Designing a nanobody against a Pseudomonadota dehydratase

The target is a dehydratase from Pseudomonadota, or possibly one domain of it: MQFVIDPAHPCLPGHFPGHPIVPGVVLLDRVVEAIEADAGPLHGVRLPQVKFLQPLHPGEVARIELDGAAPRWRFRVMRDDVLLASGDVVAGGAP

The starting nanobody, numbered sequentially along the chain rather than by an antibody scheme, is: QVQLQESGGGLVQPGGSLRLSCAASGSIRRILLMGWYRQAPGKQREQVATIVDDGSLYYADSVKGRFTISRDNAKNTVYLQMNSLKPEDTAVYYCNAWYYDGGGELFLSWGQGTQVTVSS

Here is the predicted structure of the unmutated complex.
């Protein structure tokens, strides 16, 4: 599964920094979206271990690699062969 | 234990406006991201607008120029101002939040949703 963050995110009044970096939590949002596309809506989502290793810039192509199945997945966010982020997603809670 | 409470939905005519609110309460150390999503009957849930703690914003192409997300950090509340509403905007609107709880663990939570209906 691949994604790109649009470099044209100018929704605040004023100026953006000259060298924007995609916030790490936006990468996590895409990871959960990828899991839900296959496994359906998740409840009680917890991420016990997340590492952000290198930045992603808007316009760069990222790839999500998932292992596991409900209730626990391991993810890696890749740019080509470079690991950008990794961790686990744990779904729990009520039916 | 963070709870998200949406409000502000309702029935409105095409061209009208609504303002949604979503307040986060509970044991929160830091909110990283709050967002609005919507789901129309028979469709998948889609992202509408997102605000990150560093000020970054995202809008779906279908709402750019018509919807505005904003926040009040003192109240842990996010708002969605919806102008020039169209029948295609009819959906249940959900709020979510990525946050560290008081114990320092990272979570994603969703609200229960508020109905927006745009009809003549």
């Amino acid at each position: 599964m691949q994604f790109v963050i649009d470099p044209a995110h100018p929704c605040l009044p004023g100026h953006f920094p000259g060298h924007p970096i995609v916030p790490g939590v936006v990468l996590l949002d895409r990871v959960v979206e990828a899991i839900e596309a296959d496994a359906g809506p998740l409840h009680g989502v917890r991420l016990p271990q997340v590492k952000f290793l290198q930045p992603l810039h808007p316009g760069e192509v990222a790839r999500i690699e998932l292992d596991g199945a409900a209730p626990r997945w391991r993810f890696r966010v890749m740019r080509d062969d470079v690991l950008l982020a990794s961790g686990d997603v744990v779904a729990g809670g009520a039916p | 234990q963070v709870q998200l409470q949406e409000s502000g939905g309702g029935l409105v005519q095409p061209g009208g406006s609504l303002r949604l609110s979503c307040a986060a309460s509970g044991s929160i150390r830091r909110i990283l991201l709050m967002g609005w999503y919507r789901q129309a009957p028979g469709k998948q849930r889609e992202q509408v607008a997102t605000i990150v703690d560093d000020g970054s914003l995202y809008y779906a192409d279908s709402v750019k120029g018509r919807f505005t997300i904003s926040r009040d950090n003192a109240k842990n509340t996010v708002y969605l101002q919806m102008n020039s509403l169209k029948p295609e905007d009819t959906a249940v609107y959900y709020c979510n939040a990525w946050y560290y709880d008081g114990g320092g663990e990272l979570f994603l939570s969703w609200g229960q949703g508020t109905q927006v209906t745009v009809s003549s």

All structures and binding effects described here come from computation, and none has been measured.

The first design puts aspartate in place of Gly104, in the binder's CDR3 loop, and is predicted to improve binding. Neither residue makes steady contact with the target, so any effect is presumably indirect. Elsewhere, binder Leu57 gains a backbone hydrogen bond with target His9, and binder Leu33 and Tyr58 gain packing on target Val26 and Ile5, respectively. The swap is kept.

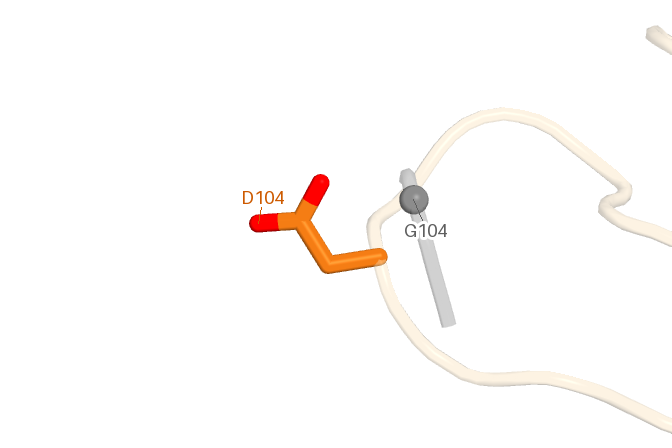
Aspartate in place of Gly104, with no target residue near enough to draw; close-ups show old side chains in gray, new ones in orange and target residues in blue. Here and below, any dashes link polar atoms that lie close in one sampled model; the text counts only contacts that most of the models share.

Methionine in place of Leu57 and histidine in place of Tyr59, both in CDR2, are predicted to be highly damaging. Leu57 bonds to the backbone of target His9 and packs against His9 and Cys11, whereas methionine only grazes His9. His59 also loses the tyrosine's packing on that residue. A loosened hold on this target loop may explain the result, and both swaps are dropped.

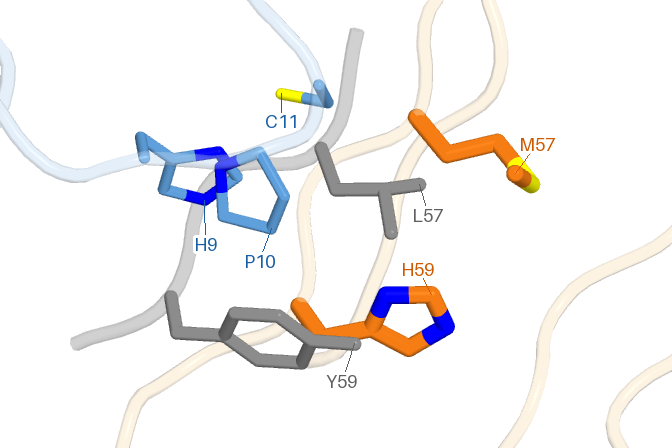
Methionine in place of Leu57 and histidine in place of Tyr59, with target His9, Pro10 and Cys11.

Alanine in place of Leu57, with leucine in place of Asn96 in CDR3, is predicted to be tolerated, with no real gain. Alanine gives up the side-chain packing but preserves the backbone bond to target His9. Leu96 cannot make the asparagine's hydrogen bond to target Asp29. Neither lost contact appears essential, but the best design so far stays unchanged.

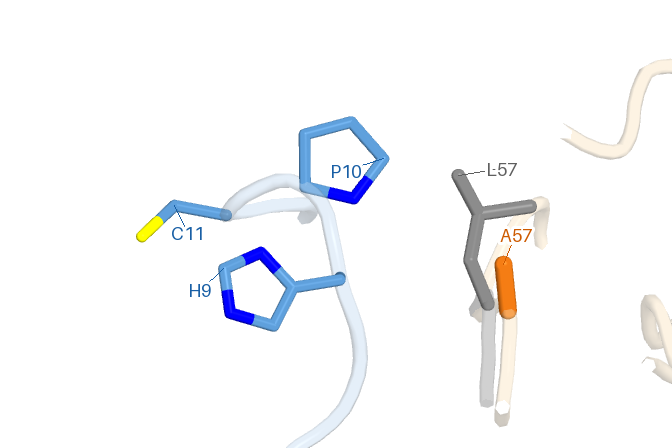
Alanine in place of Leu57, with target His9, Pro10 and Cys11.

Aspartate in place of Leu32, in CDR1, is predicted to impair binding severely. Both side chains lie against target Val25, but a carboxylate there probably sheds water without finding a polar partner. Binder Leu57 also loses its bond to target His9. Leucine stays.

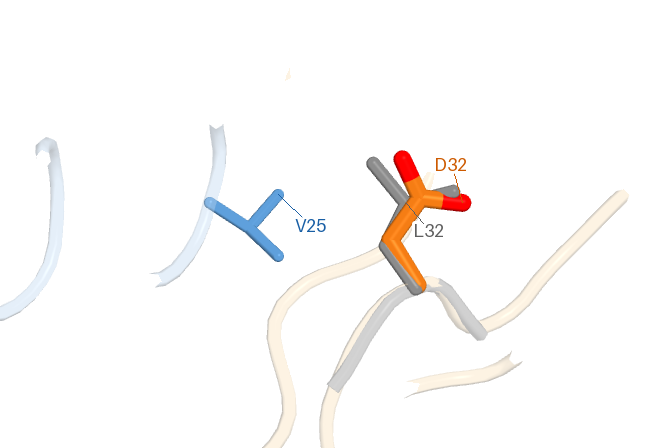
Aspartate in place of Leu32, with target Val25.

With glycine in place of Leu57 and isoleucine in place of Phe107 in CDR3, predicted binding is about unchanged. Even glycine holds the backbone bond to target His9. Isoleucine only brushes target Val45 and Arg46, whereas the phenylalanine ring packs on Arg46. New contacts, including a hydrogen bond from binder Tyr37 to target Glu33, may compensate. Neither swap is adopted.

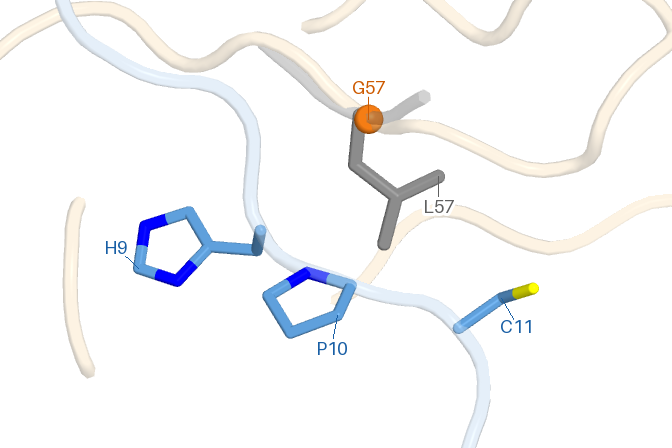
Glycine in place of Leu57, with target His9, Pro10 and Cys11.

Histidine in place of Trp98 and methionine in place of Leu108, both in CDR3, are predicted to be very damaging. Trp98 covers target Val25, Leu28, Asp29, Val32 and Leu47 and hydrogen-bonds to Asp29. Leu108 packs on target Val32 and Val45 and bonds to the Val45 backbone. The variant cannot be placed reliably on the target, perhaps because a smaller, more polar ring at 98 suits this largely hydrophobic patch poorly. The pair is discarded.

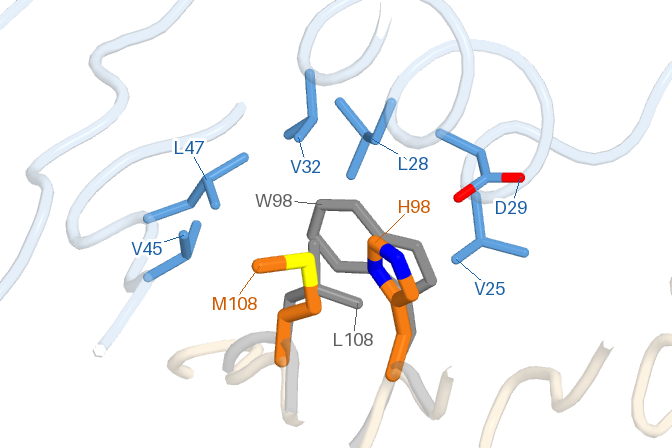
Histidine in place of Trp98 and methionine in place of Leu108, laid onto the earlier pose, with target Val25, Leu28, Asp29, Val32, Val45 and Leu47.

Phenylalanine in place of Trp98 and histidine in place of Leu108 are predicted to be advantageous. Phenylalanine covers the same target residues as tryptophan without the hydrogen bond, suggesting that hydrophobic coverage matters more. His108 retains the leucine's packing and backbone bond. Binder Leu33, Tyr37 and Glu105 also gain packing on target Asp29, Glu33 and Arg46, respectively. Neither swap can be credited alone, and both enter the best design so far.

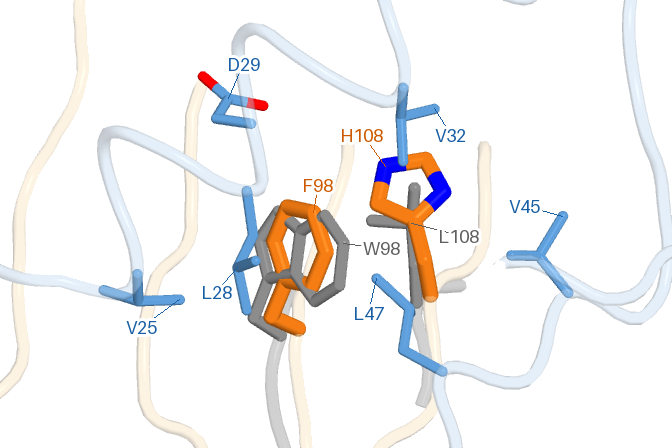
Phenylalanine in place of Trp98 and histidine in place of Leu108, with target Val25, Leu28, Asp29, Val32, Val45 and Leu47.

In CDR2, leucine in place of Gly55 and tryptophan in place of Tyr58 are predicted to impair binding. Position 55 hardly reaches target Cys11 either way. Tyr58 lies against target Ile5, Ala8, Pro23 and Val26, but tryptophan packs on His9 instead, and binder Leu57 loses its hold there. New hydrogen bonds from binder Gln47 to target Asp29 and Arg30 apparently fall short of compensating, and the swaps are dropped.

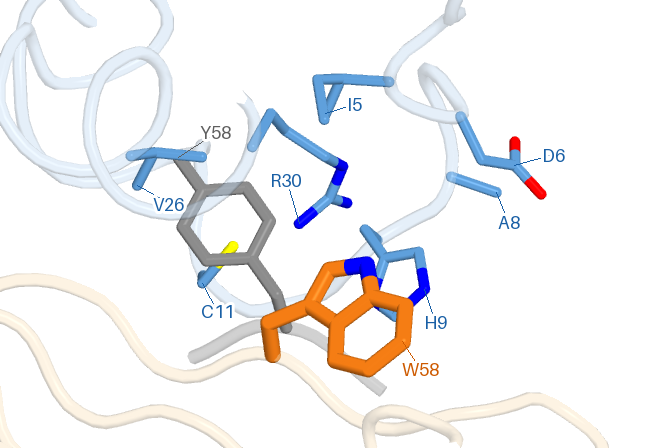
Tryptophan in place of Tyr58, with target residues including Ile5, Ala8, His9 and Val26.

Tyrosine in place of Leu106, in CDR3, is predicted to be tolerated. It keeps the backbone bond and packing with target Leu47 and reaches farther, to Leu28, Val50 and Phe52. Losses elsewhere may cancel that gain, among them binder Leu57's bond to target His9 and binder Lys64's salt bridge with target Asp6. With no net benefit, leucine remains.

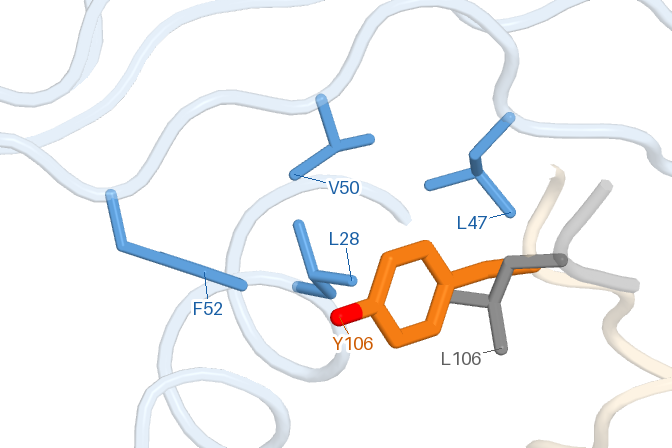
Tyrosine in place of Leu106, with target Leu28, Leu47, Val50 and Phe52.

Predicted binding is impaired by phenylalanine in place of Tyr58 together with threonine in place of Asn96. The ring still packs on target Ile5, Pro23 and Val26 but trades Ala8 for His9, while binder Leu57 loses its His9 contacts. Threonine makes no steady contact, giving up the bond to target Asp29. Since an earlier design tolerates losing that bond, the disturbance in CDR2 is the likelier cause. Neither swap is kept.

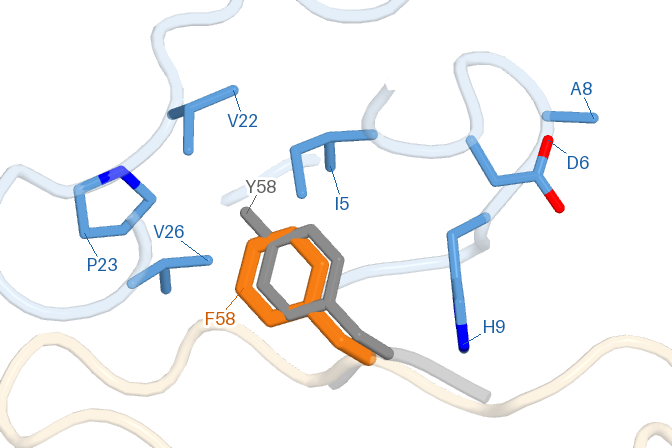
Phenylalanine in place of Tyr58, with target residues including Ile5, Ala8, His9, Pro23 and Val26.

Valine in place of Leu57 is predicted to be neutral. It retains the backbone bond and packing with target His9 and loses the contact with Cys11. As with alanine and glycine, the main chain seems to do most of the work. The best design so far keeps leucine.

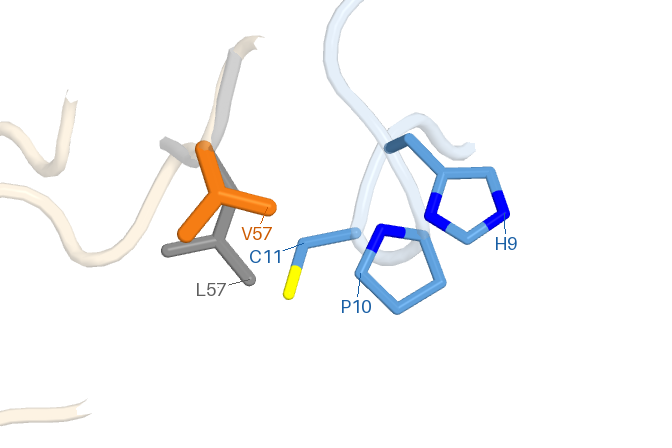
Valine in place of Leu57, with target His9, Pro10 and Cys11.

Leucine in place of Asn96 and alanine in place of Phe98 are predicted to be severely damaging. No dependable binding arrangement emerges. Leu96 is tolerated in an earlier design, so suspicion falls on alanine, whose methyl group cannot cover the target patch from Val25 to Leu47 as the ring does. Both are rejected.

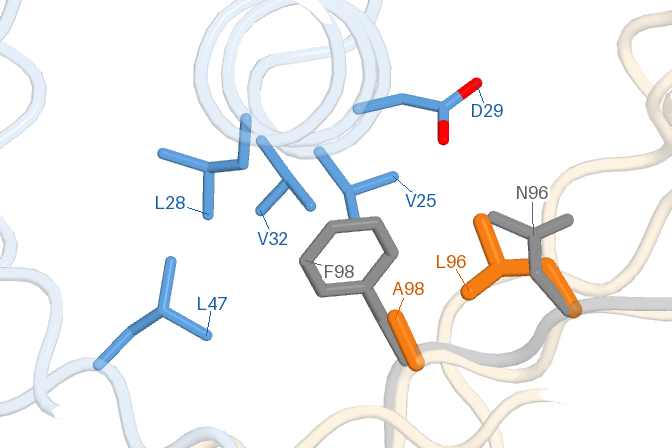
Alanine in place of Phe98 and leucine in place of Asn96, laid onto the earlier pose, with target Val25, Leu28, Asp29, Val32 and Leu47.

Methionine in place of Glu105 and tryptophan in place of His108, both in CDR3, are predicted to impair binding greatly. Glu105 packs on target Arg46 and Pro48 and forms a salt bridge with Arg46, while His108 sits against target Val32 and Val45. The variant's position on the target is uncertain. Lost polarity at 105 or excess bulk at 108 could be responsible, and neither swap goes forward.

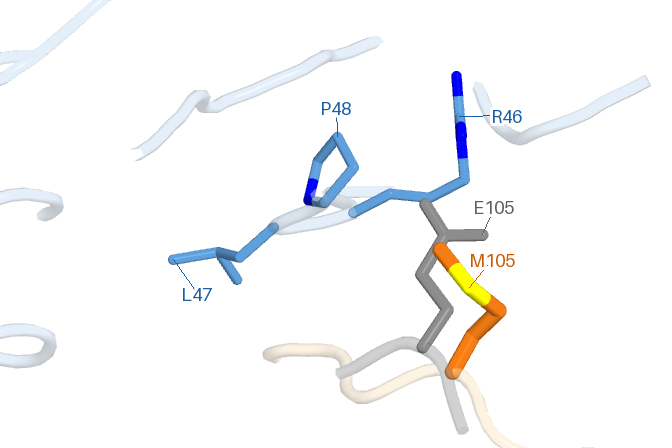
Methionine in place of Glu105, laid onto the earlier pose, with target Arg46, Leu47 and Pro48.

Leucine in place of Gly55, combined with arginine in place of Tyr59, is predicted to be damaging. Leucine now packs on target Leu12, which glycine does not reach, and Arg59 replaces the tyrosine's packing on target His9 with a hydrogen bond involving the backbone. However, binder Leu57 loses its His9 contacts, and binder Tyr37 its packing on target Asp29. The shift apparently costs more than it gains, so the swaps are set aside.

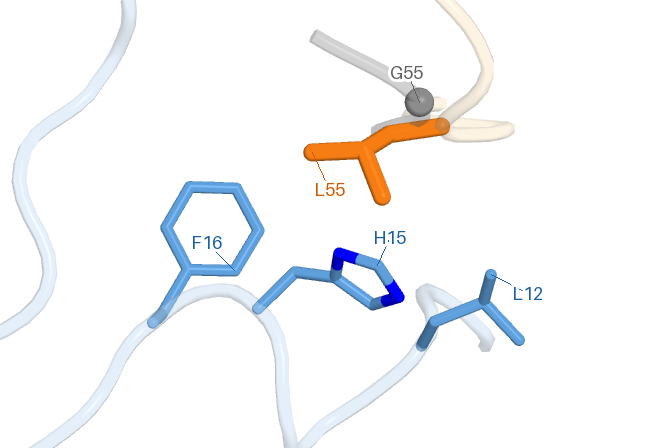
Leucine in place of Gly55, with target Leu12, His15 and Phe16.

Proline in place of Phe98 is predicted to impair binding drastically. The nanobody no longer settles into a credible position on the target. Proline removes the aromatic cover from the hydrophobic patch and may also distort the CDR3 backbone. This lone swap shows how sensitive the position is, and phenylalanine stays.

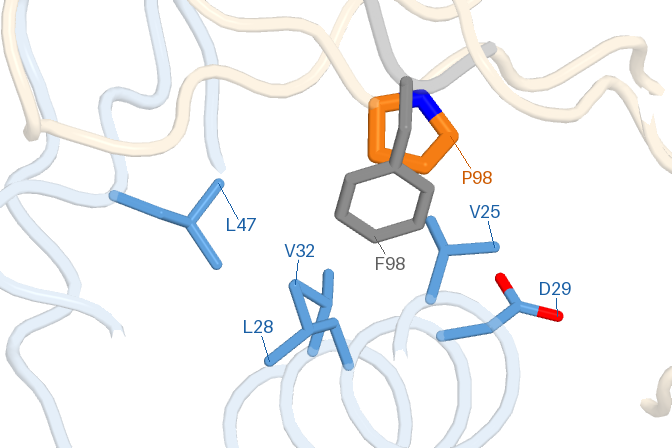
Proline in place of Phe98, laid onto the earlier pose, with target Val25, Leu28, Asp29, Val32 and Leu47.

Arginine in place of Tyr100 and glutamine in place of Glu105, both in CDR3, are predicted to improve binding. Position 100 has no steady target contact before or after. Glutamine keeps the packing on target Arg46 and Pro48 but exchanges the salt bridge for a hydrogen bond to the target's Leu47 backbone. A negative charge thus seems unnecessary at 105, although an indirect benefit from Arg100 cannot be excluded. Both swaps join the best design so far.

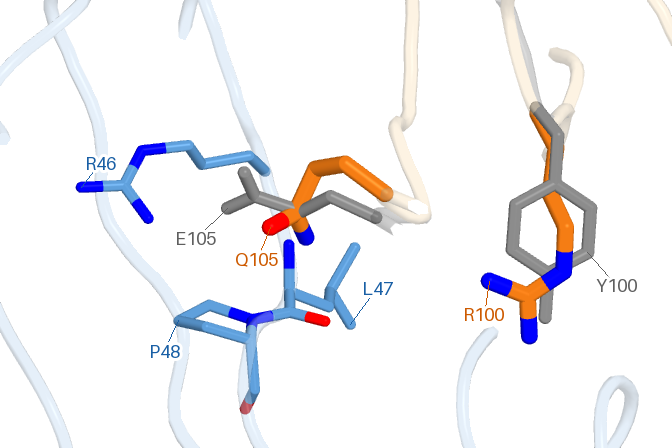
Glutamine in place of Glu105 and arginine in place of Tyr100, with target Arg46, Leu47 and Pro48.

Tryptophan in place of Leu33 in CDR1 and phenylalanine in place of Val52 in CDR2 are predicted to be strongly damaging. Leu33 fits against target Val25, Val26 and Asp29, and Val52 against target Pro23. With the larger rings, no trustworthy complex is found, possibly because one or both crowd the surface. The smaller residues stay.

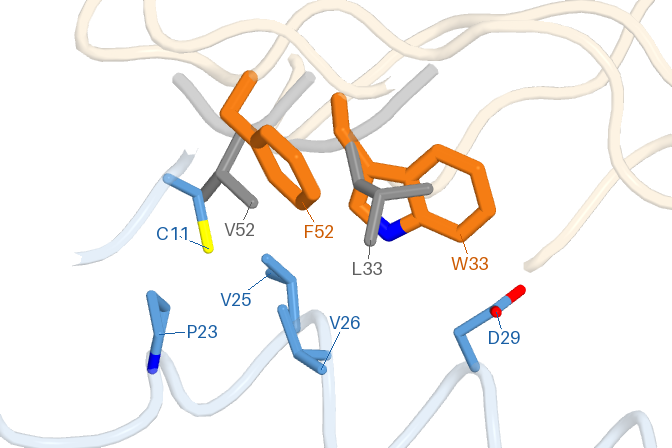
Tryptophan in place of Leu33 and phenylalanine in place of Val52, with target Cys11, Pro23, Val25, Val26 and Asp29.

The best design overall, predicted to bind far better than the start and with a confidently modelled interface, carries Phe98, Arg100, Asp104, Gln105 and His108: QVQLQESGGGLVQPGGSLRLSCAASGSIRRILLMGWYRQAPGKQREQVATIVDDGSLYYADSVKGRFTISRDNAKNTVYLQMNSLKPEDTAVYYCNAFYRDGGDQLFHSWGQGTQVTVSS

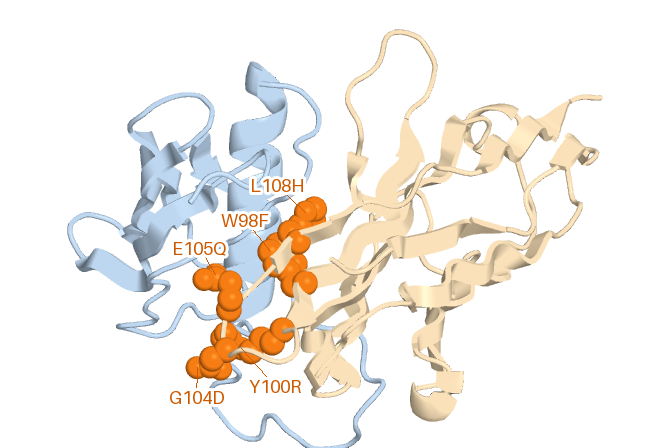
The final complex, with the target in pale blue, the binder in pale orange and the side chains that differ from the start as orange spheres.

The predictions favor a hydrophobic aromatic ring at binder position 98, covering target Val25, Leu28, Asp29, Val32 and Leu47. Beside it, binder residues 106 and 108 form backbone bonds with target Leu47 and Val45, and a polar side chain at 105 lies along target Arg46 and Pro48. The favored design also keeps aliphatic residues at binder positions 32, 33 and 52, near target Pro23, Val25 and Val26, and tyrosines at 58 and 59 against the target's N-terminal loop. Binder position 57 accepts small side chains that preserve its backbone bond to target His9. The predictions argue against proline at 98 and aspartate at 32. Less certainly, because these swaps come in pairs, they disfavor alanine or histidine at 98, large rings at 33, 52 and 108, and replacement of Gly55, Tyr58 or Tyr59.